The binder covers a patch on a RelE-family toxin from Algoriphagus, where a charged helix near the N-terminus meets neighbouring strands and loops.

Target sequence: MKIVWSERSLKDLDFIFEFYVFSASINVAQKITGKLIEKVKILTSYPEIGVVENLDFDVPFEYRYIIEGNYKIIYRIVEQKAILIARVFDTRMDPKKKTV

Starting antibody Fv: VH: EVKLHQSGAELVNPGASVKISCKAPGYIFTDDDIEWVKQRPGHGLEWIGEIDIDNGETNYNEKFKDKATFTADTSSNTAYMQLSSLTSDDSAVYYCAKFPLNYWGQGTTVTVSS VL: DIELTQSPSSMYASLGERVTITCKASQDIRNFLNWFQQKPGKSPKTLIYHTNLLNDGVPSRFSGSGSGQDYSLIISSLEFEDMGIYYCLQWFSNPSTFGGGTKLELK

This is the structural model for those sequences.
Amino acid sequence: MKIVWSERSLKDLDFIFEFYVFSASINVAQKITGKLIEKVKILTSYPEIGVVENLDFDVPFEYRYIIEGNYKIIYRIVEQKAILIARVFDTRMDPKKKTV
Amino acid sequence: EVKLHQSGAELVNPGASVKISCKAPGYIFTDDDIEWVKQRPGHGLEWIGEIDIDNGETNYNEKFKDKATFTADTSSNTAYMQLSSLTSDDSAVYYCAKFPLNYWGQGTTVTVSS
Amino acid sequence: DIELTQSPSSMYASLGERVTITCKASQDIRNFLNWFQQKPGKSPKTLIYHTNLLNDGVPSRFSGSGSGQDYSLIISSLEFEDMGIYYCLQWFSNPSTFGGGTKLELK
């Protein structure tokens, strides 16, 4: 299976990177975002390892999530060929932003 | 390969309005917005803006904010773009698209008569 | 608005040649740059997203690189079906903007 990043998830990573560049250092930003990028690779071998996300019924797809540190990585399996990374966000933030 | 389905070609009078539809198949992701693009011969590609089908949020290119209006119908997974006060400069092929999985509409030709 | 300058505007290349097309942004766009191919009478086709991510179904002879303001699309060994017009797009800042295009023709 192939990892595919949505445009929103790439913006999420950039937001996380810039946050830690500003609040800490480039080295911290690289370490945190590097762990997130590395974590998603497990999904190529274990696509169903994530917890099924209970979303509202106006969402037509089954989303799952995995956790890395304080971050929730929301993904879904696309036609048994790809893992689409939908969102990456801090679990301590507004739950309404976990929509895909 | 074309995955999004757009409404057919339009021949319209100056000053009129036209509404273009863009229907995504049920397997199209809701993770990214539907984007709208204008193409005229000799003018390349211009980004008009985008709409989130799920919540209706829009982002417009300032150049088109008084020309284009986006709406969406979540239940039919369809985005719409209305072009108003049409002039000859609005004659173009209009595309909808959804990235990153390379979903483009087939294009809708709008011809504004003189 | 962020301007994208593509170079060259047109070029001729032979089959099997390595082709490089460049896109220069007027400011740092932090790798939020895509590449599209368009053939006459057809919709654009996404080749590369986010600088260097190969889109599904795109041949591996296509690759992308760059950072900051300077980005490149590379065709490692030109094939006949690669003729067409290539566009870059930045999506770092609203409005998203396209480059002017690069027409690639057989020599």

All structures here are computed, and every verdict on binding comes from a prediction about the interface rather than a measurement. Numbering runs sequentially along each chain. Binder residues carry VH or VL, and residues without a chain label belong to the target.

At the start, VH aspartates gather around Arg8, while VL aromatics lie against Leu10 and Lys11. Each design modifies the best one so far, called the parent.

## Design 1: VH 28 and 32

With VH I28L and D32S in CDR-H1, the design is far less likely to bind, by the model. VH Ile28 only grazes the target, but VH Asp32 hydrogen-bonds to the backbone of Glu7 and Arg8. A carboxylate suits the exposed amides at a helix's start, and serine may substitute poorly, though no reliable pose emerges to check this.

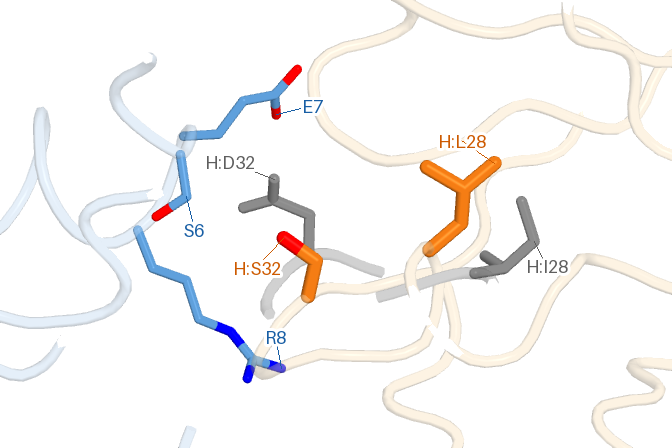
VH D32S and I28L on the parent's pose near Ser6, Glu7 and Arg8, with old side chains gray, new ones orange and target residues blue. The close-ups each come from a single predicted structure, whose polar contacts are dashed; the description keeps to bonds found in a majority of the models.

## Design 2: VH 30 and 32, VL 91

VH T30S and D32T with VL W91D make predicted binding much less likely. No dependable pose results. In the parent, VL Trp91 of CDR-L3 rests on Glu7, Leu10 and Lys11. Aspartate would remove that broad surface and put negative charge near Glu7, while the VH Asp32 carboxylate also disappears.

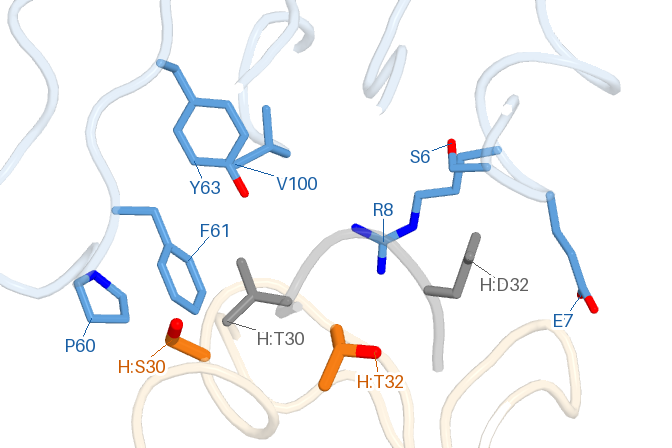
VH D32T and T30S on the parent's pose near Glu7, Arg8 and Tyr63.

## Design 3: VH 29 and 101, VL 32

The model finds VH F29S and L101P with VL F32Y far less likely to bind, and cannot place the design. Proline could distort CDR-H3, where VH Leu101 meets Val4, and an added hydroxyl could crowd VL Phe32's seat on the helix.

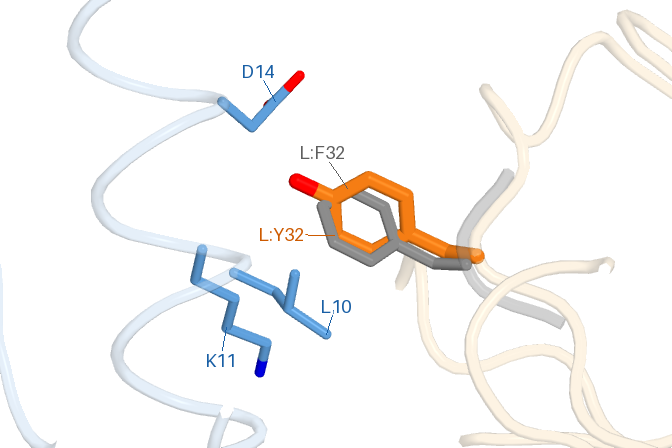
VL F32Y on the parent's pose near Leu10, Lys11 and Asp14.

## Design 4: VH 30, 32 and 101

VH T30Q, D32P and L101I sharply lower the modelled likelihood of binding. The pose is uncertain, but proline cannot reproduce VH Asp32's side-chain hydrogen bonds, and glutamine may be too long to keep VH Thr30's bond to Tyr63.

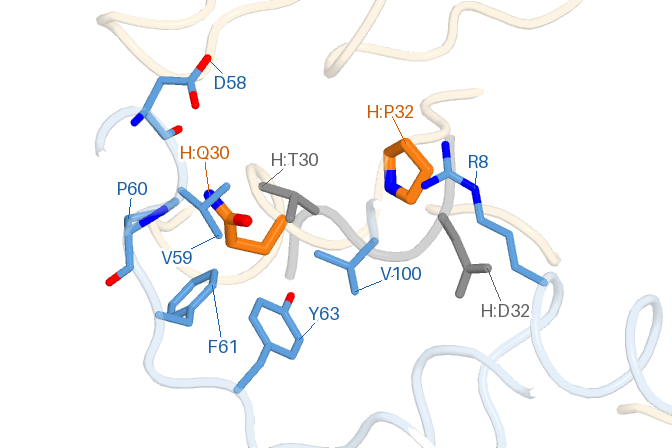
VH T30Q and D32P on the parent's pose near Arg8, Pro60 and Tyr63.

## Design 5: VH 31 and 101, VL 53

Combining VH D31L and L101Y with VL L53V leaves binding far less likely, by the model. Leucine cannot supply VH Asp31's hydrogen bond to Tyr63, and tyrosine may be too bulky beside Val4. Without a trustworthy pose, both explanations are tentative.

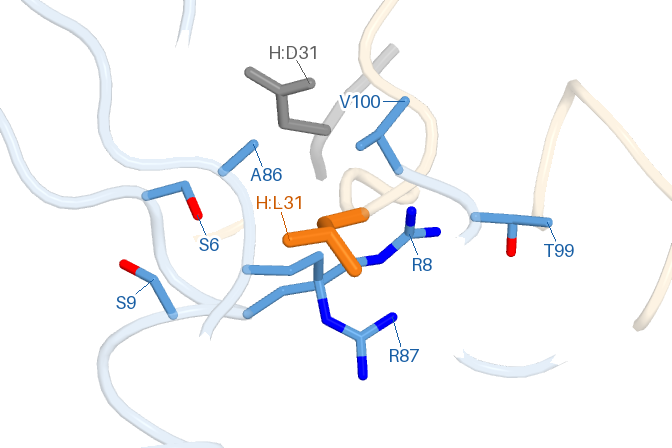
VH D31L on the parent's pose near Ser6, Arg8 and Ala86.

## Design 6: VH 29, VL 52

VH F29S with VL N52S is predicted to be much less likely to bind. Contacts explain little: VH Phe29 only brushes Phe61 and Arg76, VL Asn52 has no stable partner, and the new pose is unresolved. The phenylalanine may support CDR-H1 from within.

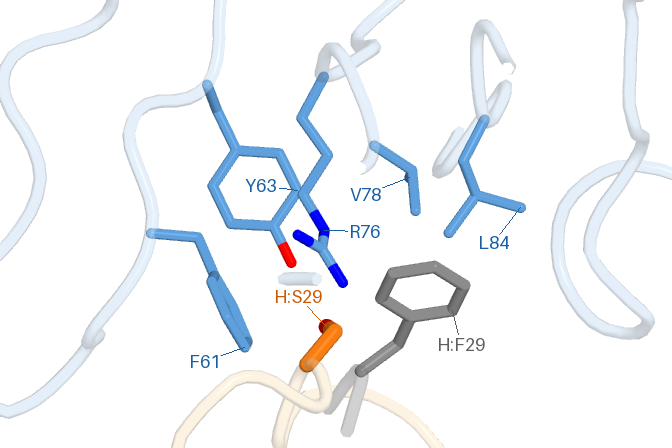
VH F29S on the parent's pose near Phe61, Tyr63 and Arg76.

## Design 7: VH 30 and 101

After VH T30Q and L101V, the design is less likely to bind, by the model. VH Val101 still meets Val4, whereas VH Gln30 trades hydrogen bonds with Arg8 and Tyr63 for contact with Pro60. Those lost bonds are the more evident suspect.

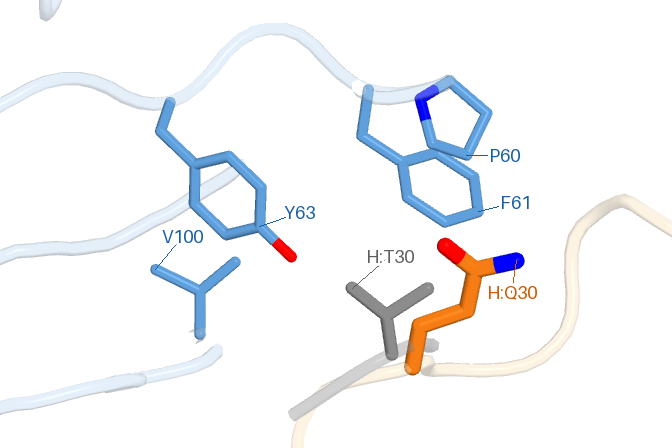
VH T30Q near Pro60, Phe61 and Tyr63.

## Design 8: VH 28, 52 and 101

VH I28W, D52W and L101Y greatly reduce the predicted chance of binding. No clear pose forms. Tryptophan cannot replace the salt bridge from VH Asp52 in CDR-H2 to Arg8, and three larger side chains may be hard to accommodate.

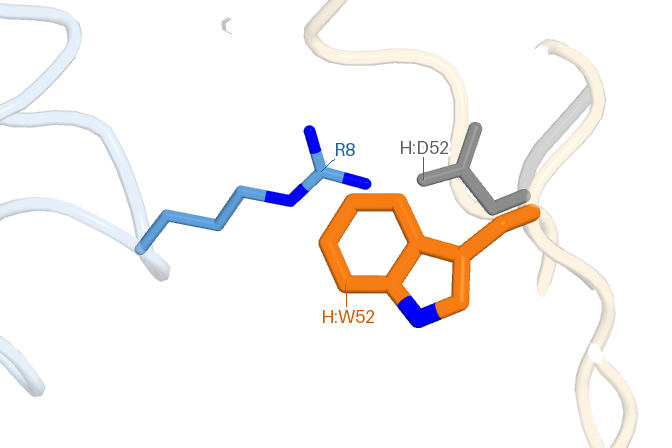
VH D52W on the parent's pose near Arg8.

## Design 9: VL 32, 49 and 56

With VL F32I, Y49F and D56S, modelled binding becomes far less likely. The framework residue VL Tyr49 hydrogen-bonds to the Trp5 backbone, and phenylalanine lacks the hydroxyl for this. Isoleucine also removes a flat ring from the helix face. Either could matter, but the pose is unsettled.

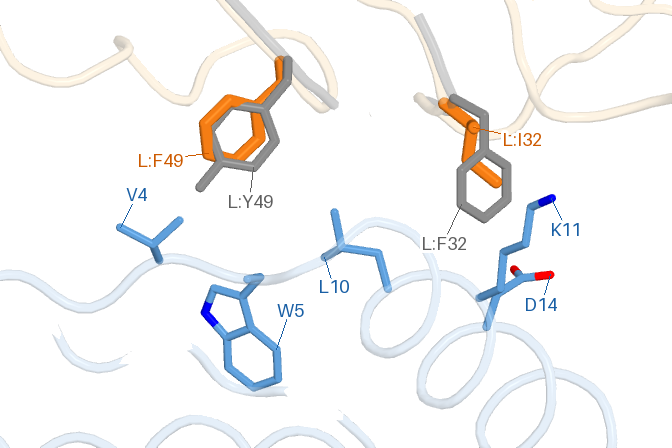
VL Y49F and F32I on the parent's pose near Trp5, Leu10 and Asp14.

## Design 10: VH 31 and 99, VL 30

VH D31I and F99N with VL R30N give a design much less likely to bind, by the model. It has no reliable pose. The edits plausibly cost the Tyr63 hydrogen bond, ring packing against Glu7, and salt bridges to Asp14 and Glu18, respectively.

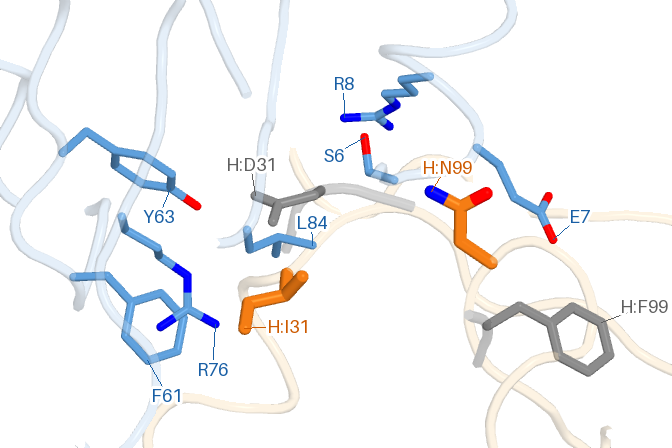
VH D31I and F99N on the parent's pose near Glu7, Arg8 and Tyr63.

## Design 11: VH 54, VL 30

The model rates VH D54N with VL R30Y less likely to bind. VH 54 lacks a stable contact either way. The binder shifts, with VL Tyr30 lying against Trp5 and Ile37, which suggests that the arginine's pairing with Asp14 and Glu18 helps orient it.

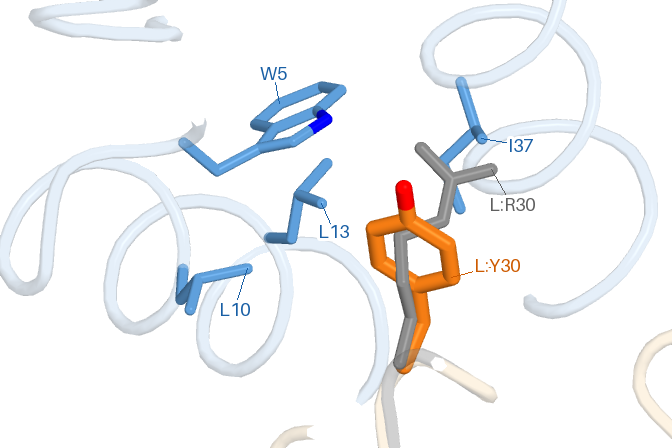
VL R30Y near Trp5 and Ile37, with the parent laid onto the new pose.

## Design 12: VH 54, VL 34 and 54

With VH D54F and VL N34H and L54Q, the design is more likely to bind, by the model, and becomes the parent. In CDR-L1, VL His34 hydrogen-bonds to Glu7, which asparagine scarcely reaches, although VH Phe99 loses its contact there. VL Gln54 keeps a backbone bond to Lys2, and VH Phe54 has no consistent partner. The new bond may explain the gain, but is not tested alone.

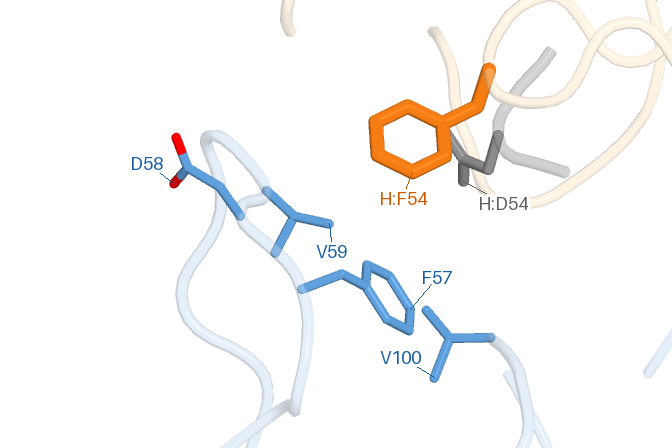
VH D54F near Phe57, Asp58 and Val59.

## Design 13: VH 54, VL 92

VH F54D and VL F92V make predicted binding less likely. VL Val92 retains the backbone bond to Lys11, while VL Arg30 stops packing against Glu18. Neither residue at VH 54 holds a steady contact, so the cause is unclear.

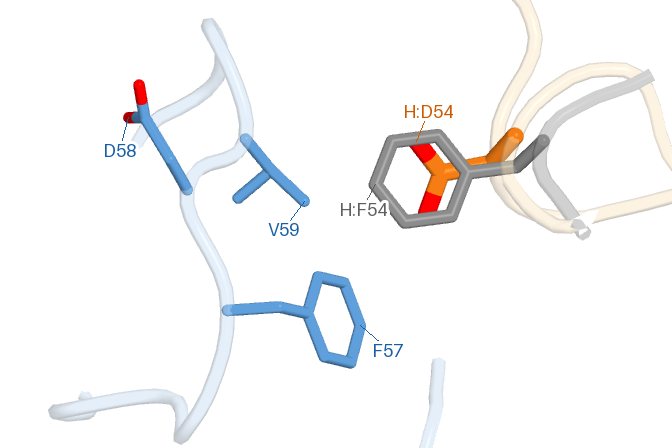
VH F54D near Phe57, Asp58 and Val59.

## Design 14: VH 29 and 54, VL 55

For VH F29S and F54D with VL N55Q, the computed chance of binding falls steeply. VH Ser29 gains a hydrogen bond to Arg76, but VH Tyr27 loses Phe61 and Glu79, and VH Leu101 loses Val4. As in design 6, removing the VH Phe29 ring may disturb the loop.

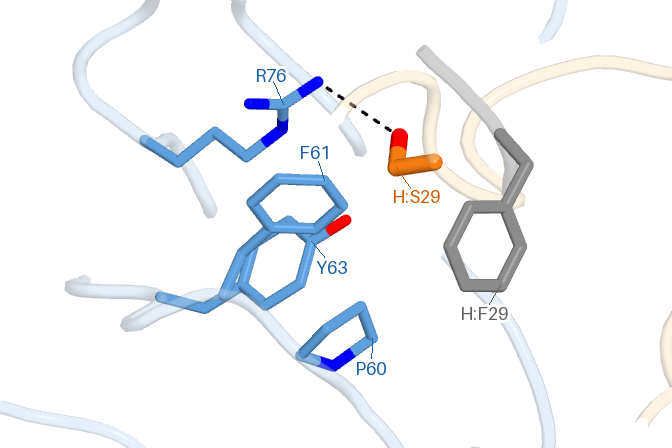
VH F29S near Phe61, Tyr63 and Arg76.

## Design 15: VH 31, VL 54

VH D31S with VL Q54L is about as likely to bind, by the model, so the parent stays. Serine gives up Tyr63 and a salt bridge to Arg76, but packs against Arg8 and Val100 and bonds to the latter's backbone. VL Leu54 releases Lys2, while VH Phe99 regains Glu7. These exchanges appear to balance.

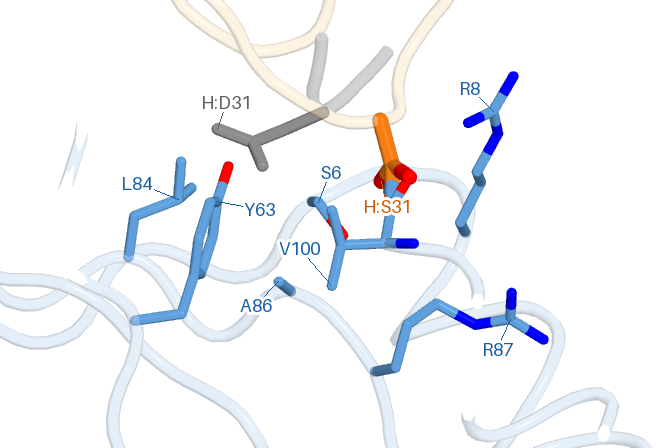
VH D31S near Arg8, Tyr63 and Val100.

## Design 16: VH 100, VL 32

VH P100L and VL F32Y leave the design far less likely to bind, by the model. Leucine still touches Ser6 and Glu7, while tyrosine bonds to Asp14 but leaves Leu10 and Lys11. VH Asp32 and VH Asp33 lose bonds to Arg8, and VL His34 its bond to Glu7, suggesting that added bulk displaces the polar network.

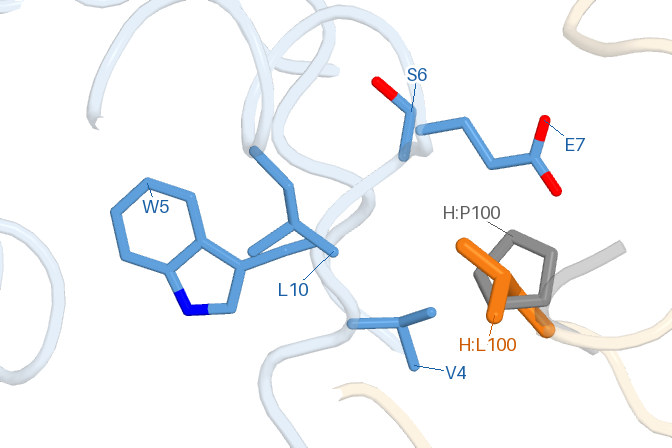
VH P100L near Ser6, Glu7 and Leu10.

## Design 17: VH 27, VL 54

VH Y27V and VL Q54L raise the predicted likelihood of binding, and both carry forward. VH Val27 only skims Phe61 and Glu79, losing tyrosine's packing and its Glu79 hydrogen bond, and VL Leu54 loses the Lys2 bond. These contacts do not explain the gain; perhaps a smaller residue lets CDR-H1 settle better.

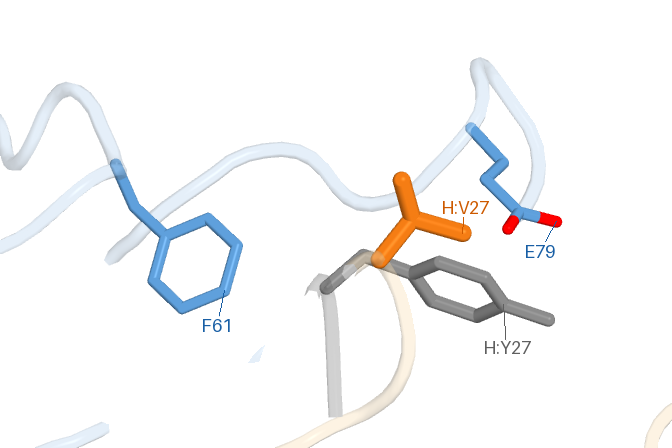
VH Y27V near Phe61 and Glu79.

## Design 18: VH 29 and 54, VL 34

With VH F29S and F54D and VL H34N, binding is much less likely, by the model. No credible pose remains. The edits remove the ring of VH Phe54, which in this parent rests on Pro60, along with the histidine bonded to Glu7 and the suspected CDR-H1 support.

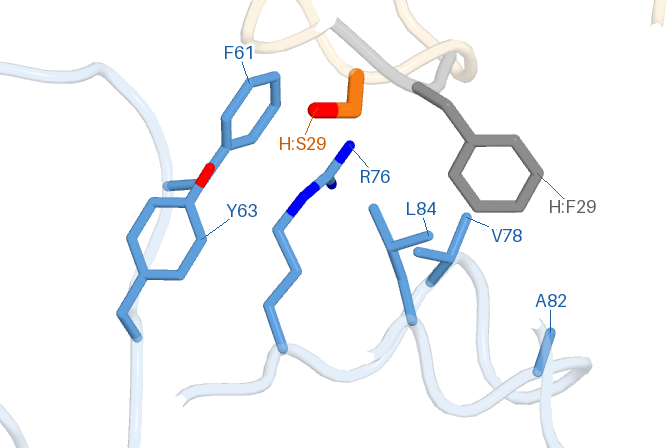
VH F29S on the parent's pose near Phe61, Arg76 and Leu84.

## What the target asks of a binder

Design 17 is the best overall and, by the model, far more likely to bind than the start. Its net edits are VH Y27V, VH D54F and VL N34H.

Final sequence: VH: EVKLHQSGAELVNPGASVKISCKAPGVIFTDDDIEWVKQRPGHGLEWIGEIDIFNGETNYNEKFKDKATFTADTSSNTAYMQLSSLTSDDSAVYYCAKFPLNYWGQGTTVTVSS VL: DIELTQSPSSMYASLGERVTITCKASQDIRNFLHWFQQKPGKSPKTLIYHTNLLNDGVPSRFSGSGSGQDYSLIISSLEFEDMGIYYCLQWFSNPSTFGGGTKLELK

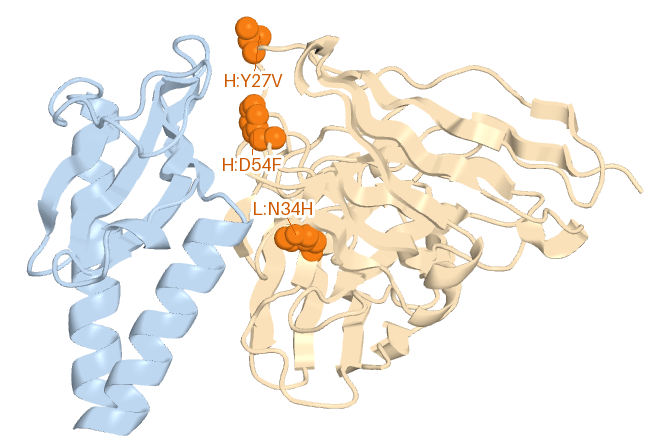
The final complex, with the target pale blue, the binder pale orange and side chains that differ from the start as orange spheres.

The predictions favor a polar grip on the beginning of the helix: VH Asp32 on its backbone, VH Asp33 and VH Asp52 on Arg8, and VL His34 on Glu7. Further along, they favor aromatics at VL 32, 49 and 91 around Leu10, with VL Tyr49 bonding to Trp5 and positive VL Arg30 facing Asp14 and Glu18.

Around this core, the preferred designs keep compact VH Pro100, aliphatic VH Leu101 against Val4, and a small polar residue, aspartate or serine, at VH 31. The best also has valine at VH 27 and phenylalanine at VH 54, beside Pro60.

The predictions disfavor removing the charged partners of the helix, enlarging VH 100 or 101, replacing VL Phe32, or putting serine at VH 29 despite that position's scant contact. Because every design combines edits, these preferences for single positions remain inferences.